Scientist: Let's begin with the target, UPF0234 protein HMPREF9465_01607 from Betaproteobacteria. Its sequence, possibly one domain of the protein: MPSFDVEVKADAVELRNAVDQAQKEIGTRYDFRGTKASVEQKDLELYLVAESDFQLRQVRDVLIGKLAKRGIDVRFLDETKAPEKIGGDCLKQTIVVKEGVTKELGKTIQGIIKNAKALKLTAAIQGDIVRVSGAKRDALQEAIALLKTEVKEVPLNFTNFRA
The starting design, an 84-residue minibinder: GEEEEEEVDEERYARAMREVQKIARKMMRALEREGRKGLKKYKKKLRKRIKMAEYKMRRADGEHREFFKFKRDNFKKLLEFYEQ

The predicted pose of the binder on its target:
């Protein structure tokens, strides 16, 4: 049966490259010289370090610029964790890169597909993806357009197309 | 003698930015201790620094003008950050 998977996943290579470029710029620009400003990545966590909330915004702006240049949508970033004080009179903020369809987003996608009754499609939650399937390929293409229109909170990727 | 005549090099730019970041740290600490009223004197200090940088920028040319523009722009960014 024709199908595709809905996933939430940033391009890992472009993400790594953007963070590396941000790290390099912060390390070489004289407006950060002599400070502990930095950005680092471990898996899906980005660690921003600065000496003030003002500098933290500057570090973030560098990172966002590099992400945008490489086509990584800012909606992938979960910035809800507050900065915390660390040693040396610094702040550290952890930004989490979203990956995987959450249970709540999965239910939203299922609801959107179910409400589009004319398409005659089924949406099944399978771990951290949603599989959308049905008899007609043009209905699946319409579902992709519908999901892109209706889901605003995070970018969606459509993969694993099956005949 | 005067600041206007000092050589413009990477160390001069870095020193200007260290001043900006020093004021930023003091403003953050003042906000924590005294709330927004603690920012008043630092905002006043920043406006004075912006005015002086603009004055020196208008009297300079070439790389000296670029340096004073850099100072003004970064003091402005800091002031704008706390104007909310």
């Amino acid at each position: 049966m024709p199908s595709f998977d809905v996933e939430v996943k940033a391009d890992a290579v472009e993400l790594r490259n953007a963070v590396d470029q941000a790290q390099k710029e912060i390390g070489t620009r004289y407006d950060f010289r002599g400070t502990k400003a930095s950005v680092e990545q471990k898996d899906l966590e980005l660690y921003l370090v600065a000496e003030s909330d003002f500098q933290l915004r500057q570090v973030r702006d560098v990172l966002i610029g590099k992400l945008a240049k490489r086509g990584i949508d800012v909606r992938f970033l979960d910035e809800t964790k507050a900065p915390e004080k660390i040693g040396g009179d610094c702040l550290k903020q952890t930004i989490v890169v979203k990956e995987g369809v959450t249970k709540e987003l999965g239910k939203t996608i299922q609801g959107i597909i179910k409400n589009a009754k004319a398409l005659k499609l089924t949406a099944a939650i399978q771990g951290d993806i949603v599989r959308v399937s049905g008899a007609k390929r043009d209905a699946l293409q319409e579902a992709i357009a519908l999901l892109k229109t209706e889901v605003k909170e995070v970018p969606l990727n459509f993969t694993n197309f099956r005949a | 003698g005067e600041e206007e005549e000092e050589e413009v090099d990477e160390e001069r730019y870095a020193r200007a930015m260290r001043e900006v970041q020093k004021i930023a740290r003091k403003m953050m600490r003042a906000l924590e201790r005294e709330g927004r009223k603690g920012l008043k004197k630092y905002k006043k200090k920043l406006r004075k620094r912006i005015k002086m940088a603009e004055y020196k920028m208008r009297r300079a040319d070439g790389e000296h003008r670029e340096f004073f523009k850099f100072k003004r722009d970064n003091f402005k960014k800091l002031l704008e950050f706390y104007e909310q």
How does this parent sit on the target?

Colleague: It lays two helices, the first and third, against the target, and the second has no steady contact. On helix 1, the binder's Tyr13 rests on target Tyr30 and Met17 on Asp31. Gln21 packs against Gln55 and hydrogen-bonds to Gln58, Ala24 touches Phe54, and Met28 covers Ser52, Asp53 and Leu91. Charge pairs run alongside: Glu10 with Arg33, Arg25 with Glu51, Glu32 with Lys85. On helix 3, Phe70 meets Tyr30, Lys77 and Leu78 lie on Phe54, Phe81 spans Asp53, Phe54 and Arg57, and Tyr82 hydrogen-bonds to Asp53. Everything here, structures and binding verdicts alike, is computed by a model that scores predicted interfaces, not measured.

Scientist: The first design changes helix 3: lysine 77 to glutamate and phenylalanine 81 to methionine. How does it fare?

Colleague: Predicted binding is about level, so the parent stays. Glu77 still lies on Phe54 and gains a salt bridge with Arg57, but it also sits near Asp61, a like charge. Met81 keeps Asp53 and Phe54 and loses Arg57. The gains and losses may roughly cancel.

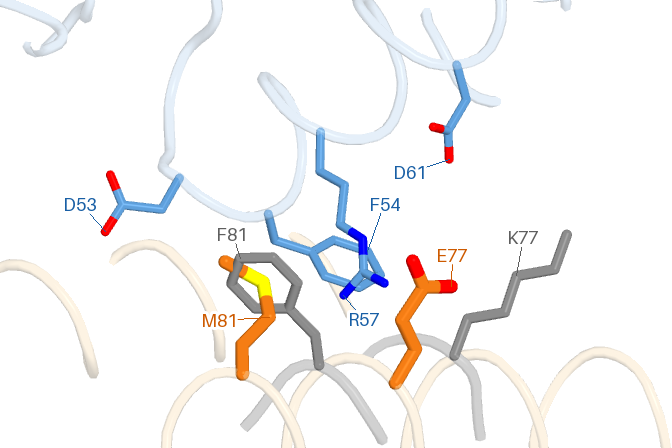
Lysine 77 to glutamate and phenylalanine 81 to methionine, near target Asp53, Phe54, Arg57 and Asp61; old side chains are gray, new ones orange and the target's blue. The close-ups each come from a single predicted structure, whose polar contacts are dashed; the text follows the consensus of the predictions, so the two can differ.

Scientist: Next, two acids on helix 1 go: glutamate 10 to arginine and glutamate 32 to glutamine. What happens without their salt bridges?

Colleague: The calculation sees no real difference, and the parent is kept. Arg10 now packs on Tyr30 but sits close to Arg33, a like charge. Gln32 has no steady contact in place of the Lys85 pair. Perhaps neither salt bridge contributes much in this parent.

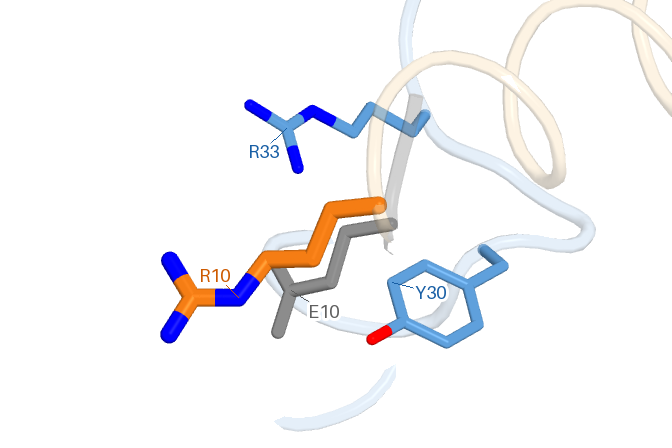
Glutamate 10 to arginine, beside target Tyr30 and Arg33.

Scientist: Then glutamate 32 to aspartate, with leucine 78 to tryptophan on helix 3. Leu78 lies on Phe54, so is there room for a larger ring?

Colleague: This design is far less likely to bind, by the model, and the parent stands. No reliable placement on the target emerges, so there are no new contacts to read. Tryptophan's bulk may be too much at 78, but the two changes are not separated.

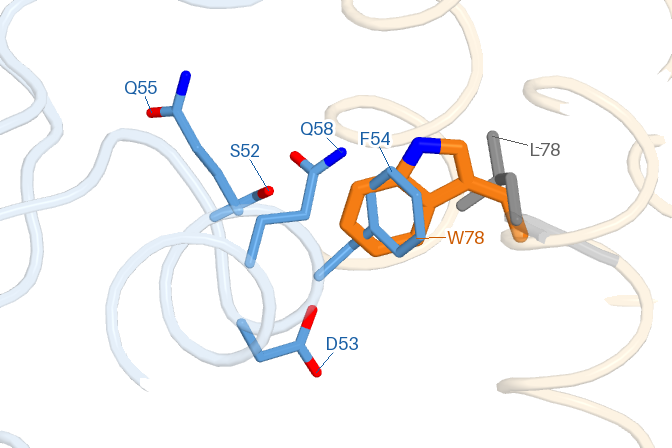
Leucine 78 to tryptophan, laid onto the earlier pose near target Ser52, Asp53, Phe54, Gln55 and Gln58.

Scientist: A triple follows: glutamate 11 to tryptophan, methionine 28 to tryptophan and phenylalanine 81 to arginine. Glu11 has no steady contact, while the other two sit in the interface.

Colleague: Strongly disfavored by the calculation; the parent remains. Again the model finds no dependable pose. Two interface residues change character at once, Met28 to a much larger ring and Phe81 from greasy to charged, and either could be responsible.

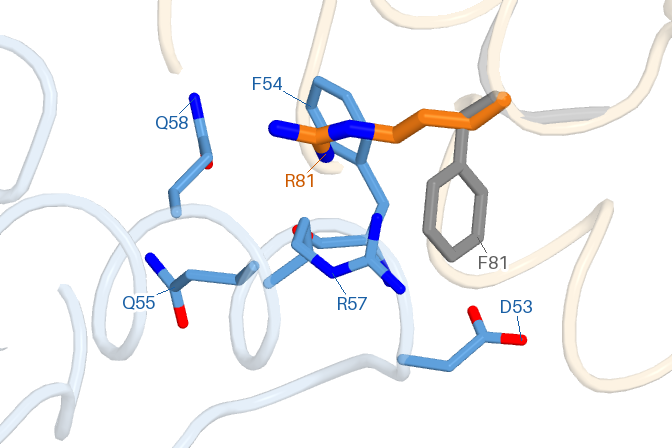
Phenylalanine 81 to arginine, laid onto the earlier pose near target Asp53, Phe54, Gln55, Arg57 and Gln58.

Scientist: Now glutamine 21 to leucine, with leucine 78 to tyrosine. One polar side chain turns greasy and one greasy side chain gains a hydroxyl.

Colleague: Predicted binding is weaker, and the parent holds. Leu21 packs on Thr35, Glu51 and Gln55 but cannot make the hydrogen bond to Gln58. Tyr78 still rests on Phe54, yet Ala24 loses Phe54 and Arg25 no longer packs on Glu51. A greasy side chain among mostly polar neighbors may be a poor trade.

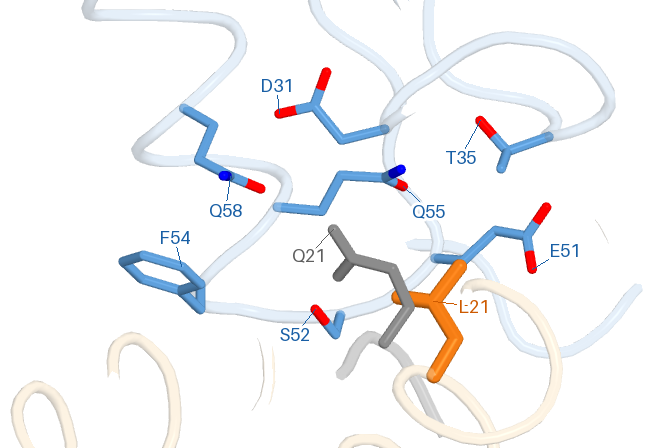
Glutamine 21 to leucine, near target Asp31, Thr35, Glu51, Ser52, Phe54, Gln55 and Gln58.

Scientist: What about alanine 24 to valine and arginine 25 to glutamate, side by side on helix 1?

Colleague: The model rates it less likely to bind, so the parent is unchanged. The binder also settles in a different pose, with Val24 against Phe161 and Glu25 paired with Lys148. In the original pose Glu25 would face Glu51, and that repulsion may help push the binder away.

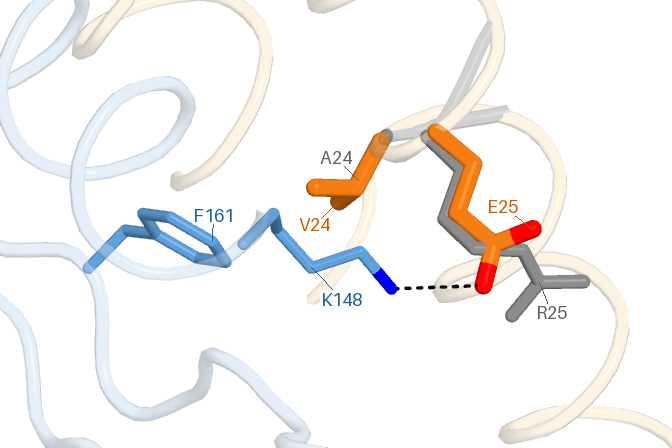
Arginine 25 to glutamate and alanine 24 to valine, with the old binder laid onto the new pose, near target Lys148 and Phe161.

Scientist: Back to 21, this time glutamine 21 to glutamate, along with arginine 29 to phenylalanine. Arg29 only grazes target Asp89.

Colleague: Predicted binding is far weaker, and the parent stays. The model gives no trustworthy pose. The pair adds a negative charge and removes a positive one near an acidic stretch of target, which may be the trouble, though the two changes can't be told apart.

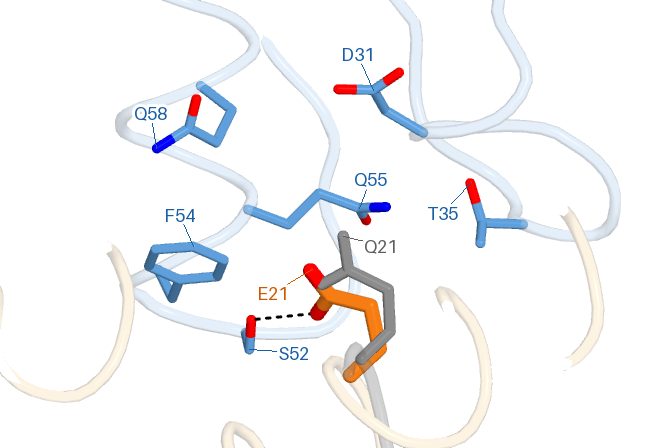
Glutamine 21 to glutamate, near target Asp31, Thr35, Ser52, Phe54, Gln55 and Gln58.

Scientist: And glutamine 21 to phenylalanine, with lysine 51 to arginine on helix 2?

Colleague: This one is favored by the calculation and becomes the new parent. Phe21 reaches Phe32, Phe54, Gln55 and Gln58, a broader spread than the glutamine had, though the hydrogen bond goes. Residue 51 has no steady contact before or after. The wider aromatic contact is a plausible reason, not an isolated one.

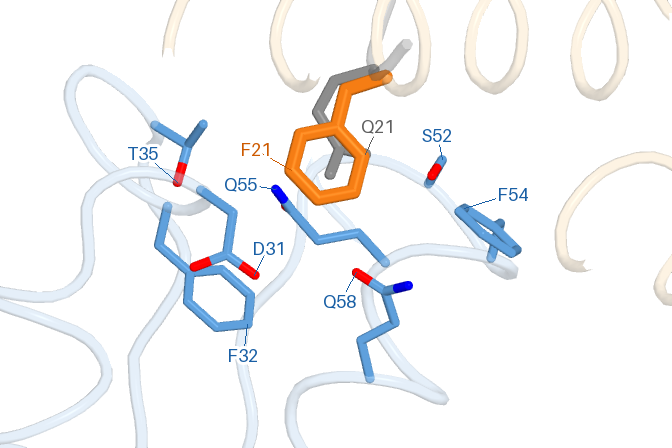
Glutamine 21 to phenylalanine, near target Asp31, Phe32, Thr35, Ser52, Phe54, Gln55 and Gln58.

Scientist: On that parent, valine 20 becomes isoleucine and arginine 25 becomes glutamate. Val20 packs on Phe54 here.

Colleague: Weaker predicted binding, so the parent carries on. Ile20 merely grazes Phe54, and Glu25 gives up its salt bridge with Glu51 to sit near Asp89, another acid. Like-charge repulsion probably contributes.

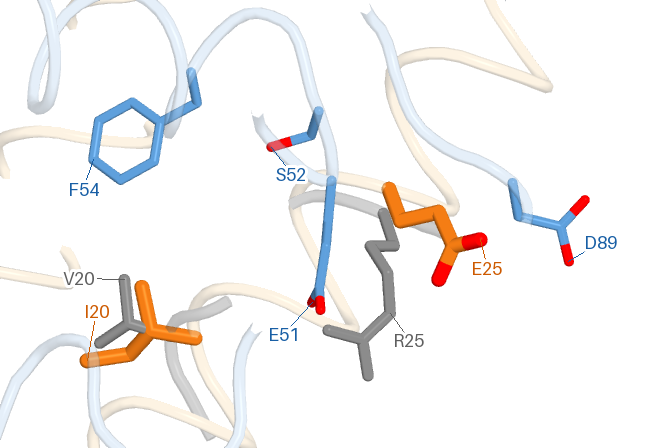
Arginine 25 to glutamate and valine 20 to isoleucine, near target Glu51, Ser52, Phe54 and Asp89.

Scientist: Another triple: glutamate 19 to methionine, phenylalanine 21 back to glutamine, and lysine 77 to arginine.

Colleague: There is little to choose between them, by the model, and the parent stays. Gln21 drops Phe32 and Phe54 but hydrogen-bonds to Gln58 and to the backbone of Asp31. Arg77 lies on Phe54 as lysine did, and residue 19 touches nothing steadily. Polar bonds may make up for the lost ring contact.

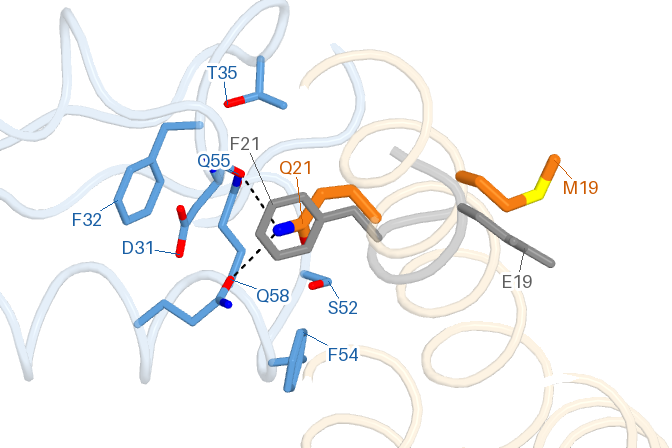
Phenylalanine 21 to glutamine and glutamate 19 to methionine, near target Asp31, Phe32, Thr35, Ser52, Phe54, Gln55 and Gln58.

Scientist: Next, phenylalanine 21 to asparagine with methionine 28 to glutamate.

Colleague: Far less likely to bind, by the model; no change of parent. Asn21 only brushes Thr35 and Gln55, while Glu28 sits near Asp53. Nearby, Arg25 no longer packs on Glu51, Arg29 loses a salt bridge with Asp89, and Tyr82 loses its bond to Asp53. An acid beside Asp53 is a likely problem.

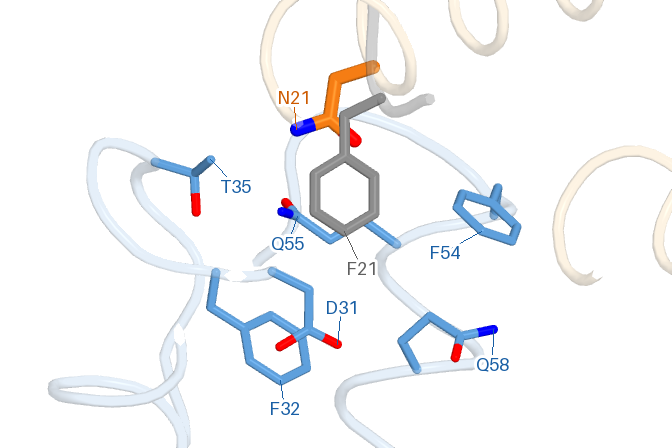
Phenylalanine 21 to asparagine, near target Asp31, Phe32, Thr35, Phe54, Gln55 and Gln58.

Scientist: The same asparagine at 21 returns, now with methionine 28 to leucine and glutamate 10 to aspartate. Does the company matter?

Colleague: It seems to: predicted binding is stronger, and this is the new parent. Asn21 hydrogen-bonds to the backbone of Asp31, Leu28 still covers Ser52 and Asp53, and Asp10 packs on and hydrogen-bonds to Tyr30, giving up Arg33. Arg29's salt bridge with Asp89 is lost here too. So asparagine is not ruinous in itself, and a neutral, greasy 28 probably suits Asp53 better than an acid.

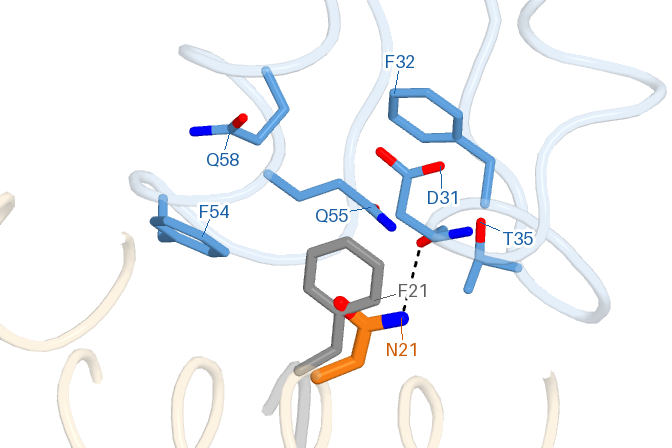
Phenylalanine 21 to asparagine, near target Asp31, Phe32, Thr35, Phe54, Gln55 and Gln58.

Scientist: Then two residues with no steady contact: asparagine 74 to threonine on helix 3 and glutamate 83 to serine in the end loop.

Colleague: The calculation favors it, and it takes over as parent. Thr74 just grazes Phe54 and Ser83 touches nothing, so the direct contacts don't explain the gain. Elsewhere, Asp10 now pairs with Arg33, and Asn21 packs on Glu51 and hydrogen-bonds to Ser52 instead of Asp31's backbone. Against that, Ala24 loses Phe54 and Arg25 its salt bridge with Glu51.

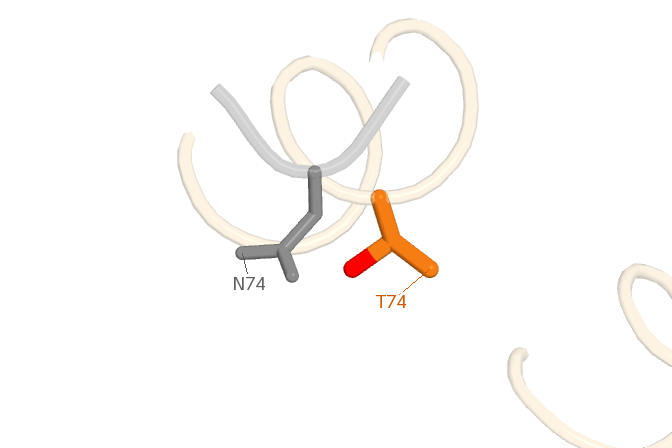
Asparagine 74 to threonine, with no target residue close enough to be drawn.

Scientist: On this parent, alanine 14 becomes valine and asparagine 21 becomes aspartate. Ala14 packs on Gly34.

Colleague: Predicted binding falls steeply, and the parent stays. No steady pose survives. Asn21 sits by Glu51, so an acid there may be repelled; extra bulk at 14 could matter as well.

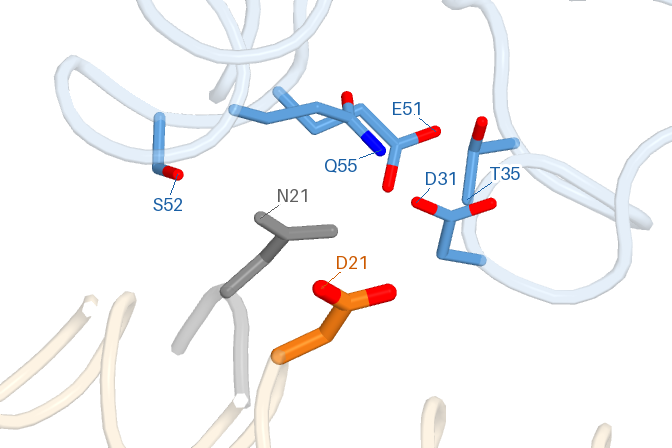
Asparagine 21 to aspartate, near target Asp31, Thr35, Glu51, Ser52 and Gln55.

Scientist: Leucine 28 to arginine puts a positive charge beside Asp53. It comes with lysine 43 to arginine on helix 2.

Colleague: Disfavored by the calculation, so the parent is kept. Arg28 does form the salt bridge with Asp53 and still packs on it, while residue 43 touches nothing either way. The contacts don't explain the loss.

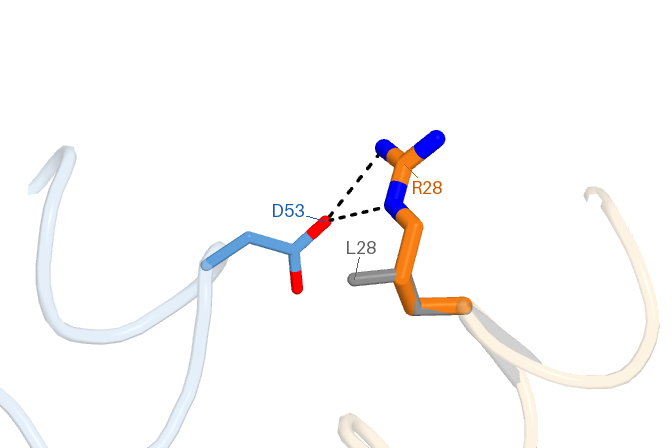
Leucine 28 to arginine, beside target Asp53.

Scientist: How about methionine 17 to tyrosine with valine 20 to glycine?

Colleague: Much weaker predicted binding, and the parent stands. Tyr17 gains contacts, packing on Asp31, Gln55 and Gln58 with a hydrogen bond to Gln58. But Gly20, with no side chain, leaves Phe54 uncovered, and Asn21 no longer packs on Glu51 or Ser52. The lost greasy contact at 20 may outweigh the gains.

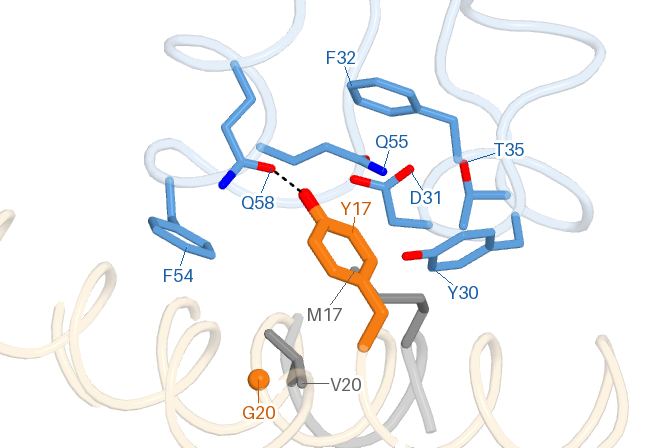
Methionine 17 to tyrosine and valine 20 to glycine, near target Tyr30, Asp31, Phe32, Thr35, Phe54, Gln55 and Gln58.

Scientist: And aspartate 10 to tyrosine, methionine 17 to histidine and lysine 77 to methionine together?

Colleague: The model puts it far below the parent, which remains. Tyr10 keeps a hydrogen bond to Arg33 but not the salt bridge. His17 packs on Asp31 and Thr35 and bonds to Asp31's backbone, and Met77 still lies on Phe54. Losing the charge pair may hurt, but the contacts alone don't account for so large a drop.

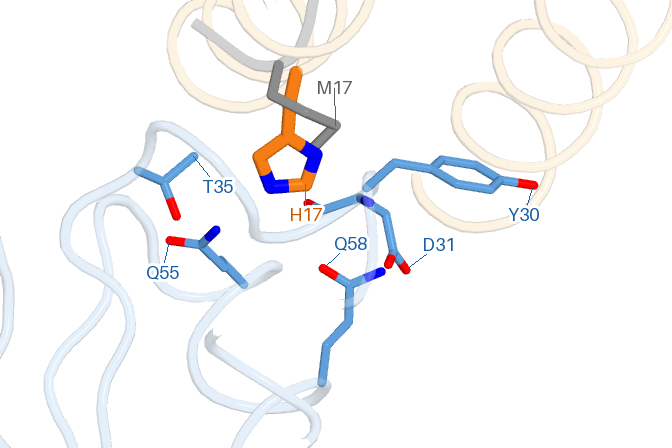
Methionine 17 to histidine, near target Tyr30, Asp31, Thr35, Gln55 and Gln58.

Scientist: Last, two residues near the start of the chain: glutamate 5 to aspartate and aspartate 9 to threonine.

Colleague: Less likely to bind, by the model, so the parent is retained. Neither residue has a steady target contact before or after, so the contacts offer no reason.

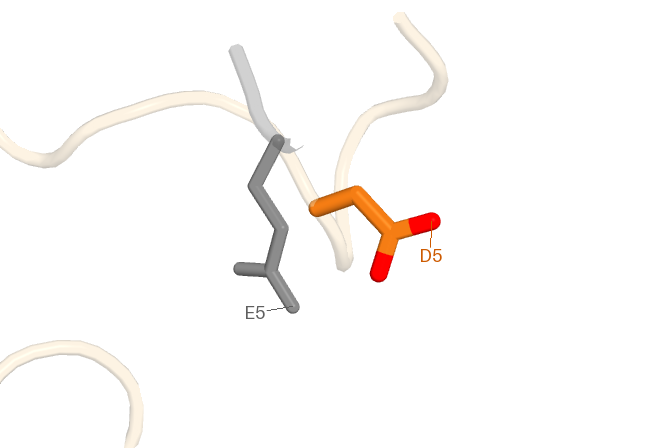
Glutamate 5 to aspartate, with no target residue close enough to be drawn.

Scientist: So which design finishes best?

Colleague: The one with threonine 74 and serine 83. Relative to the start it also carries aspartate 10, asparagine 21, leucine 28 and arginine 51, and its predicted binding is far stronger. Its sequence: GEEEEEEVDDERYARAMREVNKIARKMLRALEREGRKGLKKYKKKLRKRIRMAEYKMRRADGEHREFFKFKRDTFKKLLEFYSQ

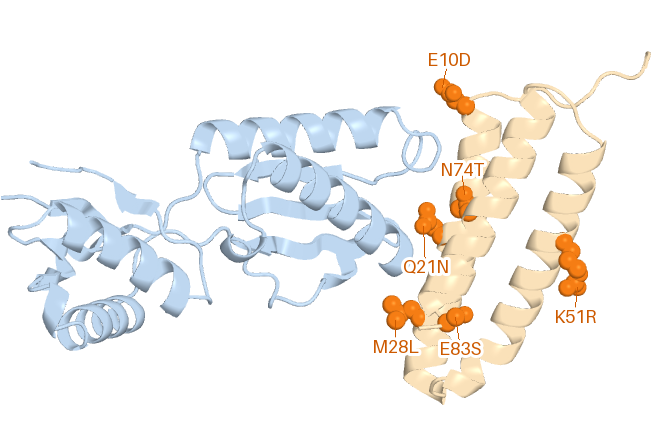
The whole final complex, target pale blue and binder pale orange, with side chains that differ from the start as orange spheres.

Scientist: What does this target want from a binder, then?

Colleague: The predictions favor a greasy strip over Phe54 and its neighbors: valine at 20, leucine at 78 and phenylalanine at 81, though methionine at 81 fares about as well in company. Position 28 wants a neutral, medium-sized greasy side chain by Asp53; tryptophan, glutamate and arginine all sit in losing designs. Tyr13 and Phe70 cover Tyr30 throughout and are never varied.

Charge matters around Glu51, Asp53 and Asp89. Keep arginine at 25, since both designs with glutamate there lose. At 21, glutamine, asparagine and phenylalanine can all serve, while both acids appear in steep losses. Aspartate at 10 can pair with Arg33, and Lys77 tolerates exchange for arginine or glutamate. Small Ala14 and Ala24, and Met17, are best left alone, though their replacements were never tested singly. Most changes came in groups, so these are leanings, not rules.